Shaping a nanobody against a Bradyrhizobium DUF6894 protein

The site on this target, a DUF6894 domain-containing protein from Bradyrhizobium, posed a problem of mixed chemistry. Aspartates and glutamates lay among hydrophobic side chains, so a binder had to cover greasy surface while compensating the carboxylates for the water it displaced.

The target sequence was: MPKFYFNICSGDRLNDRDELGQELPDRRAAWEVATRYAGDCLRDLDGDLQPDDDWRLEVQTEDGARVLQISIRASLG

The starting nanobody was: QLQLVESGGGLVQAGGSMRLSCAASRNIKKFSMGWHRQAPGKQRELVAKIIYSLATYADSVKGRFTISRDNTKNTVYLQMNSLKVEDTAVYYCAATSQSSSEEYWGQGTQVTVSS

The two are predicted to dock like this:
């Protein structure tokens, strides 16, 4: 099975590199994992998501190609 | 400024189960928490890591070990099932601050798997 790596970034900063990865059958499975994880991450941020910050959950394959990304940006009104 | 104390290690037969705990001296919600192990004569290796609710595992333990955290108790767990002699090592709890990249380590707990 292909291996996918789930990295958390904010702006140009790499907040957490996924050193271990997960074996998943395909990109659809990786997308399902990514959406679940992004929701959990947003809940746990507890206000640490800064306005205009570019929070991203980036999914890469073993060769380093980015195949999926979920971006969350907050803005002041 | 963050202290980590591991517990739960000991002697177990191959095929058995064991649960390690890592108690933190303060809130760990915003830390990347991990379990590493070091067998005699080998380099320390990361075996499991959890950040928020994202858990990942080394191939050698995948399907047998489960990392979890309880932020209300400031505690991280490593459930180890189907233990093998090769899992014999000192297991260390580690925490990395996401904002400062500072690392904190526990003293380790010995896990010995007998055949």
């Amino acid at each position: 099975m292909p291996k996918f790596y789930f990295n958390i970034c904010s702006g140009d900063r790499l907040n957490d590199r996924d050193e271990l990865g997960q074996e998943l059958p395909d990109r659809r499975a990786a997308w399902e994992v990514a959406t679940r994880y992004a929701g959990d991450c947003l809940r746990d941020l507890d206000g640490d998501l800064q306005p205009d910050d570019d929070w991203r959950l980036e999914v890469q394959t073993e060769d380093g190609a980015r195949v999926l990304q979920i971006s969350i940006r907050a803005s002041l009104g | 400024q963050l202290q980590l104390v591991e517990s739960g290690g000991g002697l177990v037969q191959a095929g058995g189960s064991m649960r390690l705990s890592c108690a933190a001296s303060r809130n760990i919600k915003k830390f990347s928490m991990g379990w590493h192990r070091q067998a005699p004569g080998k380099q320390r290796e990361l075996v499991a890591k959890i950040i928020y609710s994202l858990a990942t595992y080394a191939d050698s333990v995948k399907g047998r070990f489960t990392i979890s955290r309880d932020n209300t108790k400031n505690t991280v767990y490593l459930q180890m099932n189907s233990l093998k002699v090769e899992d014999t090592a000192v297991y260390y709890c580690a925490a990395t601050s996401q904002s400062s990249s500072e690392e904190y380590w526990g003293q380790g707990t010995q896990v010995t798997v007998s055949s």

Residues were numbered sequentially along each chain, rather than by an antibody scheme. All structures and outcomes were computed, not measured, with each change in predicted binding read from the score a structure prediction model gave the variant's interface. Each variant was built on and compared with the best design so far, called the reference.

1. The substitution p.Leu54Asp was inferior by the score. In the binder's CDR2, Leu54 had rested against Tyr37 on a target helix. The aspartate variant could not be placed with confidence, so its contacts were unknown, but a charge plausibly suited this aromatic surface poorly.

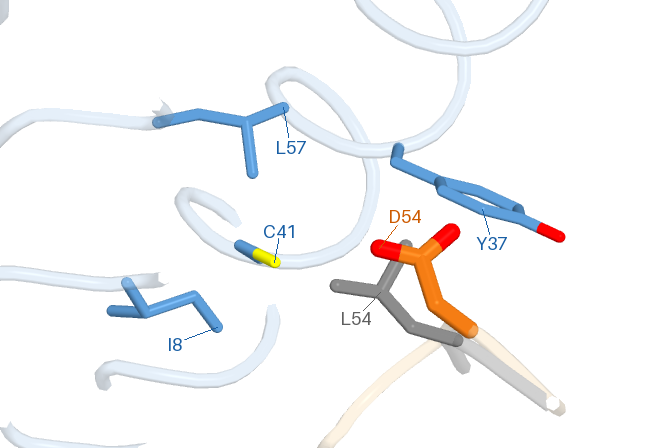
The p.Leu54Asp variant is laid onto the reference pose, with the old side chain gray, the new one orange, and target Ile8, Tyr37, Cys41 and Leu57 blue. Each close-up shows one of several predicted models, with close polar atoms joined by dashes; the description keeps to bonds found in a majority of the models.

2. With p.Ser99Arg, the design was superior by the score and became the reference. Ser99 in CDR3 had lacked a consistent partner, whereas arginine formed a salt bridge with target Asp48 and a backbone hydrogen bond to target Arg13. Its length and positive charge probably let it reach an acid that serine could not.

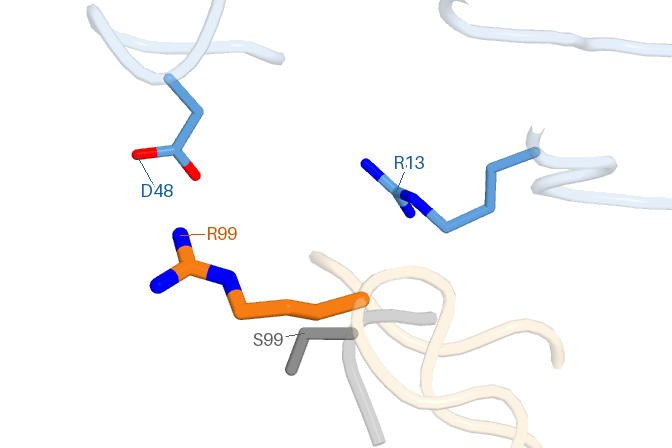
The substitution p.Ser99Arg is shown with target Arg13 and Asp48.

3. The variant p.Leu54Val proved inferior by the score. Leucine had by now engaged target Phe6 as well as Tyr37, and the shorter valine kept only Tyr37. Binder Gln98 also lost its backbone hydrogen bond to target Arg13. New packing elsewhere, against target Ile8 and Gln22, apparently did not compensate.

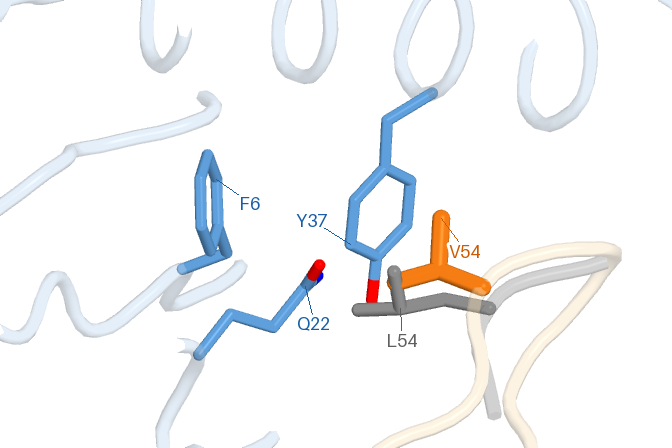
Target Phe6, Gln22 and Tyr37 are drawn around p.Leu54Val.

4. By the score, p.Lys49His was inferior. Lys49 in CDR2 had formed salt bridges with target Asp16 and Glu19 and a hydrogen bond to the backbone of Arg17. Histidine, shorter and mostly neutral, merely grazed target Asp16 and Leu20, probably leaving the acids poorly compensated. The bridge from binder Arg99 to target Asp48 disappeared too.

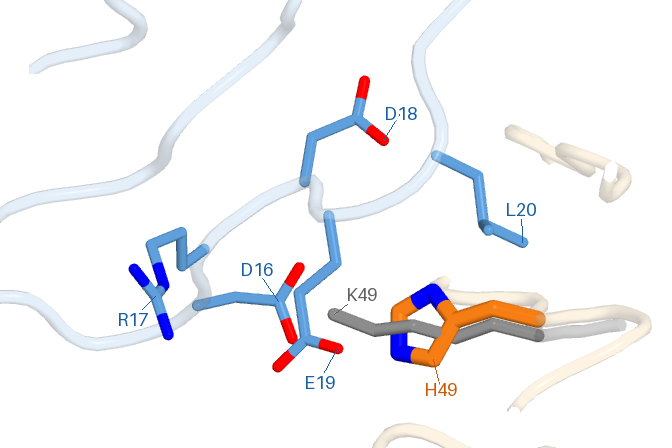
The substitution p.Lys49His appears beside target Asp16 through Leu20.

5. The pair p.Lys30Pro/p.Thr56Ser came out inferior by the score. In CDR1, proline gave up lysine's salt bridge with target Asp48 and found no lasting contact, while serine in CDR2 stayed against target Leu20. Other contacts shifted, including the loss of binder Ile51's packing on target Asp16. The missing bridge was a plausible cause, although neither substitution was tested alone.

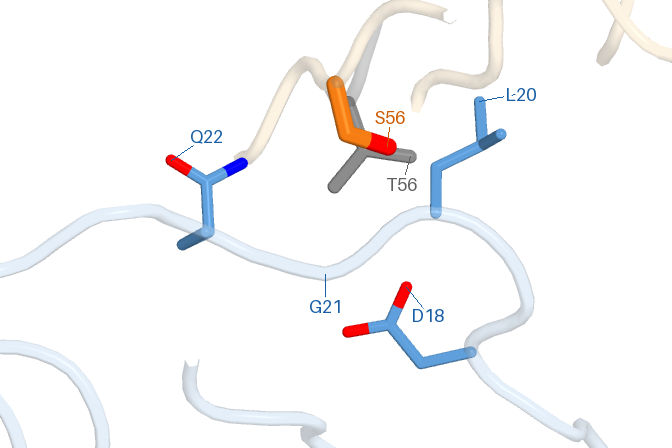
The p.Thr56Ser substitution is shown with target Asp18, Leu20, Gly21 and Gln22.

6. Next came p.Tyr52Ser, which was superior by the score and was carried forward. The CDR2 tyrosine had lain across target Ile8, Tyr37, Cys41 and Asp44. Serine still touched Cys41 and made a hydrogen bond to Asp44, although binder Gln98 lost its backbone bond to target Arg13. A well-placed polar group may have suited this helix better than broad aromatic packing.

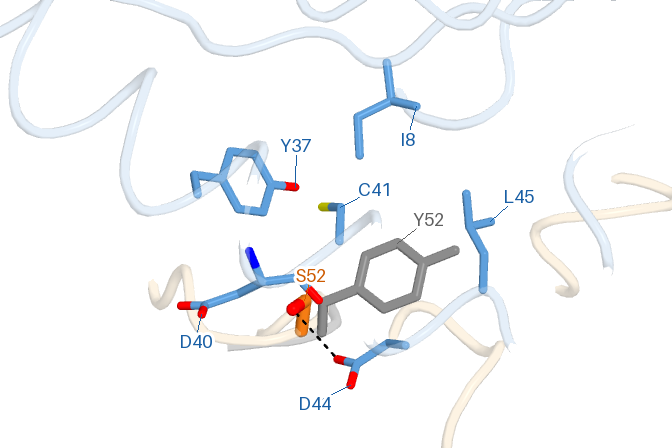
Target Ile8, Tyr37, Cys41 and Asp44 are among the residues around p.Tyr52Ser.

7. The score was about level after p.Thr56Ala, and the reference stood. Alanine met target Leu20 as threonine had, and binder Leu54 and Ala55 picked up contacts with target Gln22. The threonine hydroxyl therefore seemed dispensable.

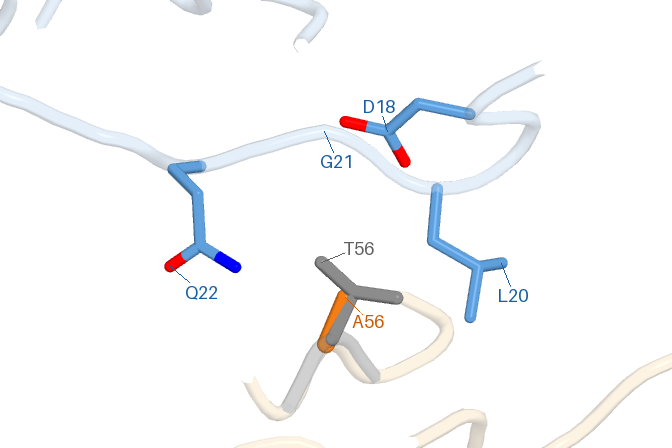
The substitution p.Thr56Ala is drawn with target Asp18, Leu20, Gly21 and Gln22.

8. Together, p.Lys29Ser/p.Gln98Leu were comparable to the reference by the score and were not kept. Serine in CDR1 lost lysine's salt bridge with target Asp46 and only brushed Asp44. Leucine in CDR3 preserved the backbone hydrogen bond to target Asn15, which needed no particular side chain. Either the bridge mattered little or the substitutions offset each other.

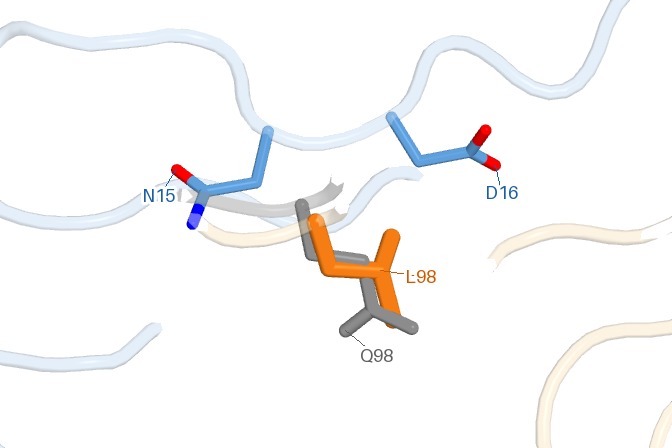
Target Asn15 and Asp16 appear beside p.Gln98Leu.

9. The combination p.Lys30His/p.Lys49Trp was far inferior by the score. His30 contacted target Asp44 and Leu45 but offered Asp48 a hydrogen bond in place of a salt bridge. Trp49 hydrogen-bonded to target Asp16, without lysine's bridges to Asp16 and Glu19 or its bond to Arg17. Neutral donors seemed poor replacements for these charges, though each substitution's share of the loss was unresolved.

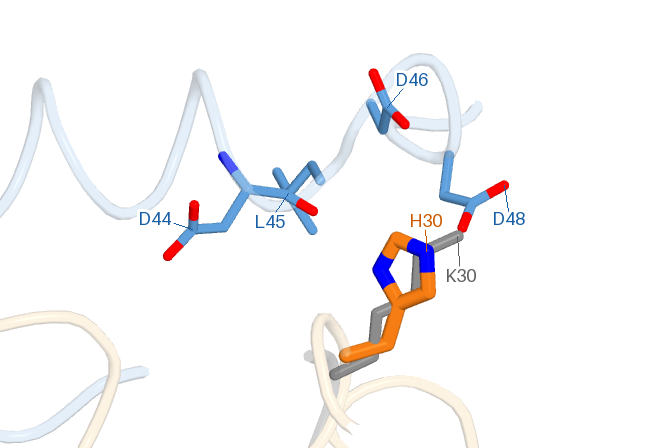
The p.Lys30His substitution is shown with target Asp44, Leu45, Asp46 and Asp48.

10. Introducing p.Ser52Asn gave a design inferior by the score. Like serine, asparagine touched target Cys41 and hydrogen-bonded to Asp44, so the contacts did not explain the difference.

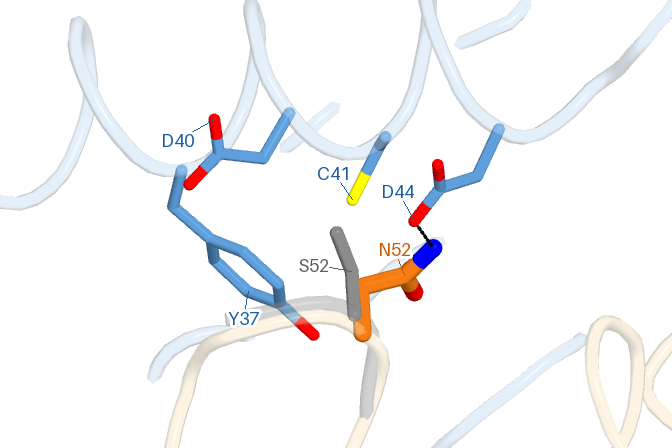
Target Tyr37, Asp40, Cys41 and Asp44 are drawn around p.Ser52Asn.

11. For p.Lys29Thr/p.Ala58Met, the score was essentially unchanged, and the reference remained. Threonine stayed against target Asp44 without lysine's bridge to Asp46, again suggesting that this bridge was expendable. In CDR2, the larger methionine only skimmed target Leu20, just as alanine had.

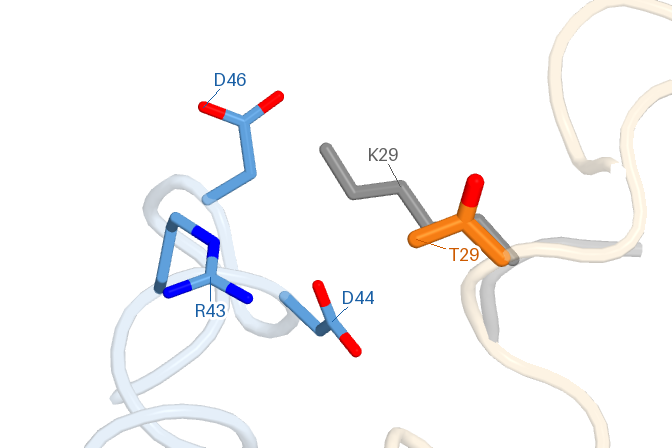
The substitution p.Lys29Thr appears with target Arg43, Asp44 and Asp46.

12. The variant p.Ser100Thr roughly tied with the reference by the score and was set aside. Neither residue at this CDR3 position engaged the target consistently, so the added methyl group presumably had nothing to meet.

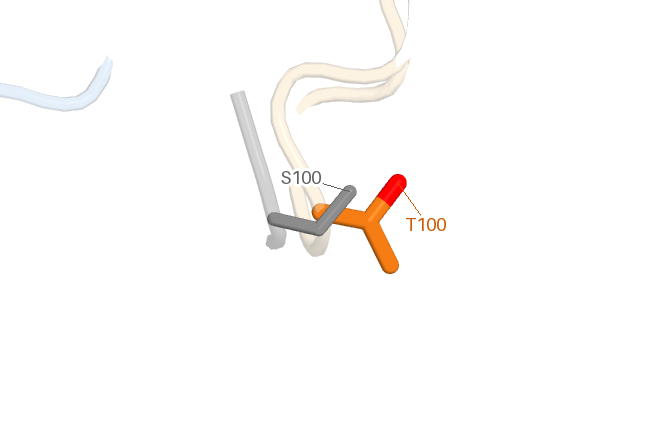
The substitution p.Ser100Thr is shown with no target residue near enough to draw.

13. With p.Ile51Thr/p.Gln98Met, the design was far superior by the score and became the reference. Threonine in CDR2 retained isoleucine's packing on target Asp16 and Tyr37 and added a hydrogen bond to Asp16. Methionine reached target Ile8, kept the backbone bond to Asn15 and restored the one to Arg13. A hydroxyl beside a carboxylate and a flexible nonpolar chain beside isoleucine both made chemical sense, but neither could be credited alone.

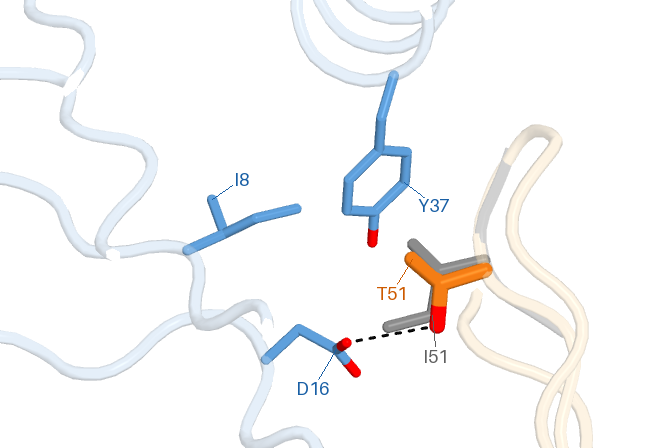
Target Ile8, Asp16 and Tyr37 are drawn around p.Ile51Thr.

14. The substitution p.Thr56Ile left the design far inferior by the score. Isoleucine still met target Leu20 but also lay against Asp18, while binder Ser52 gained a hydrogen bond to the backbone of target Asp40. Since alanine had been tolerated, nonpolar bulk beside an acid was a likelier cause than the missing hydroxyl.

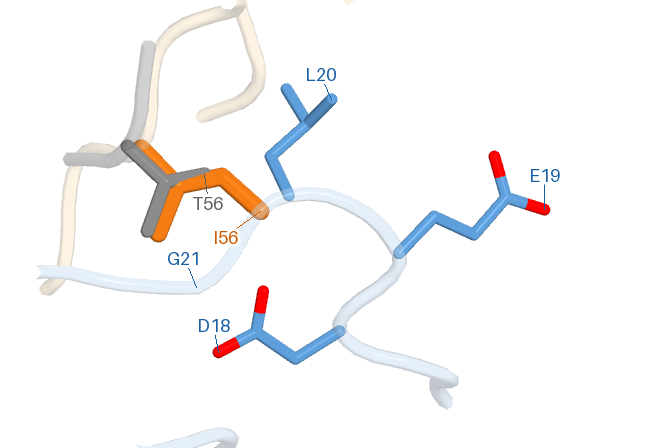
The substitution p.Thr56Ile appears beside target Asp18, Glu19, Leu20 and Gly21.

15. By the score, p.Lys29Arg was on a par with the reference and was not retained. Arginine stayed against target Asp44 but, despite its charge, did not bridge to Asp46. Binder Lys30 lost its hydrogen bond to the backbone of target Leu45, and binder Ser52 gained one to that of target Asp40. Position 29 again appeared permissive.

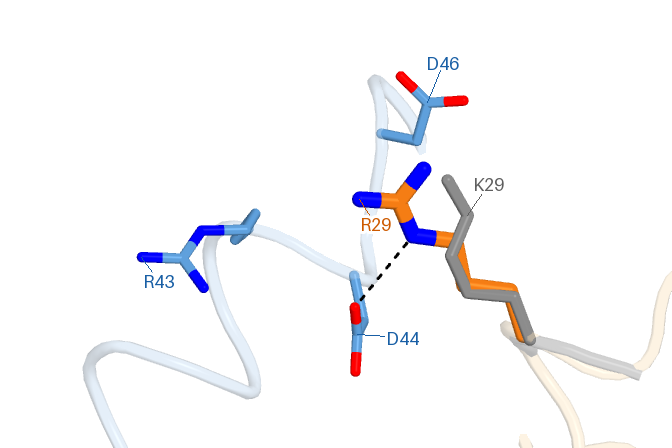
Target Arg43, Asp44 and Asp46 are shown with p.Lys29Arg.

16. The score hardly moved with p.Ser52His, so serine stayed. Histidine preserved the packing on target Tyr37 and Cys41 and the hydrogen bond to Asp44, against which it now also rested. Binder Met98 added packing on target Asn15 and Asp16. With histidine tolerated here and asparagine inferior in an earlier reference, size alone did not explain this position.

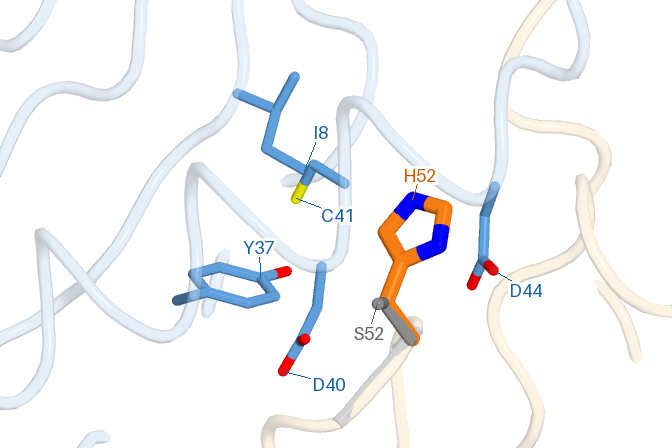
The substitution p.Ser52His is drawn with target Ile8, Tyr37, Asp40, Cys41 and Asp44.

The best design overall was variant 13, carrying p.Ile51Thr/p.Tyr52Ser/p.Gln98Met/p.Ser99Arg. It was far superior to the start by the score, and its interface was predicted with confidence.

Its sequence was: QLQLVESGGGLVQAGGSMRLSCAASRNIKKFSMGWHRQAPGKQRELVAKITSSLATYADSVKGRFTISRDNTKNTVYLQMNSLKVEDTAVYYCAATSMRSSEEYWGQGTQVTVSS

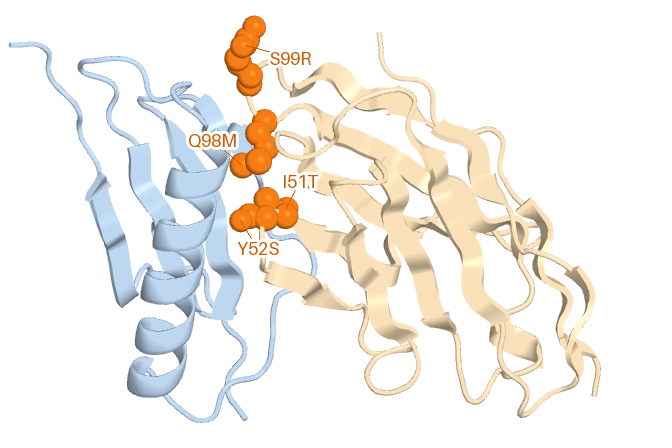
The final complex is shown with the target pale blue, the binder pale orange, and side chains that differ from the start as orange spheres.

Against this target, the predictions favored a binder that met acids with charges or hydroxyls and reserved nonpolar chains for nonpolar partners. That meant lysine at binder position 49 for target Asp16 and Glu19 and, less certainly, at 30 for target Asp48. Position 54 did best with leucine, long enough to span target Phe6 and Tyr37, while serine or histidine at 52 supplied a hydrogen bond to target Asp44. Binder Thr51 and Met98 were favored as a pair, facing target Asp16 and Ile8. Arginine was preferred at 99, although the final model kept only its backbone bond to target Arg13, without the salt bridge.

Binder positions 29, 58 and 100 appeared tolerant of the substitutions tried. The predictions argued against replacing the lysines at 30 and 49 with neutral residues, shortening Leu54 or making it acidic, putting asparagine at 52, and adding hydrophobic bulk at 56, where a small side chain sufficed beside the target's acidic loop.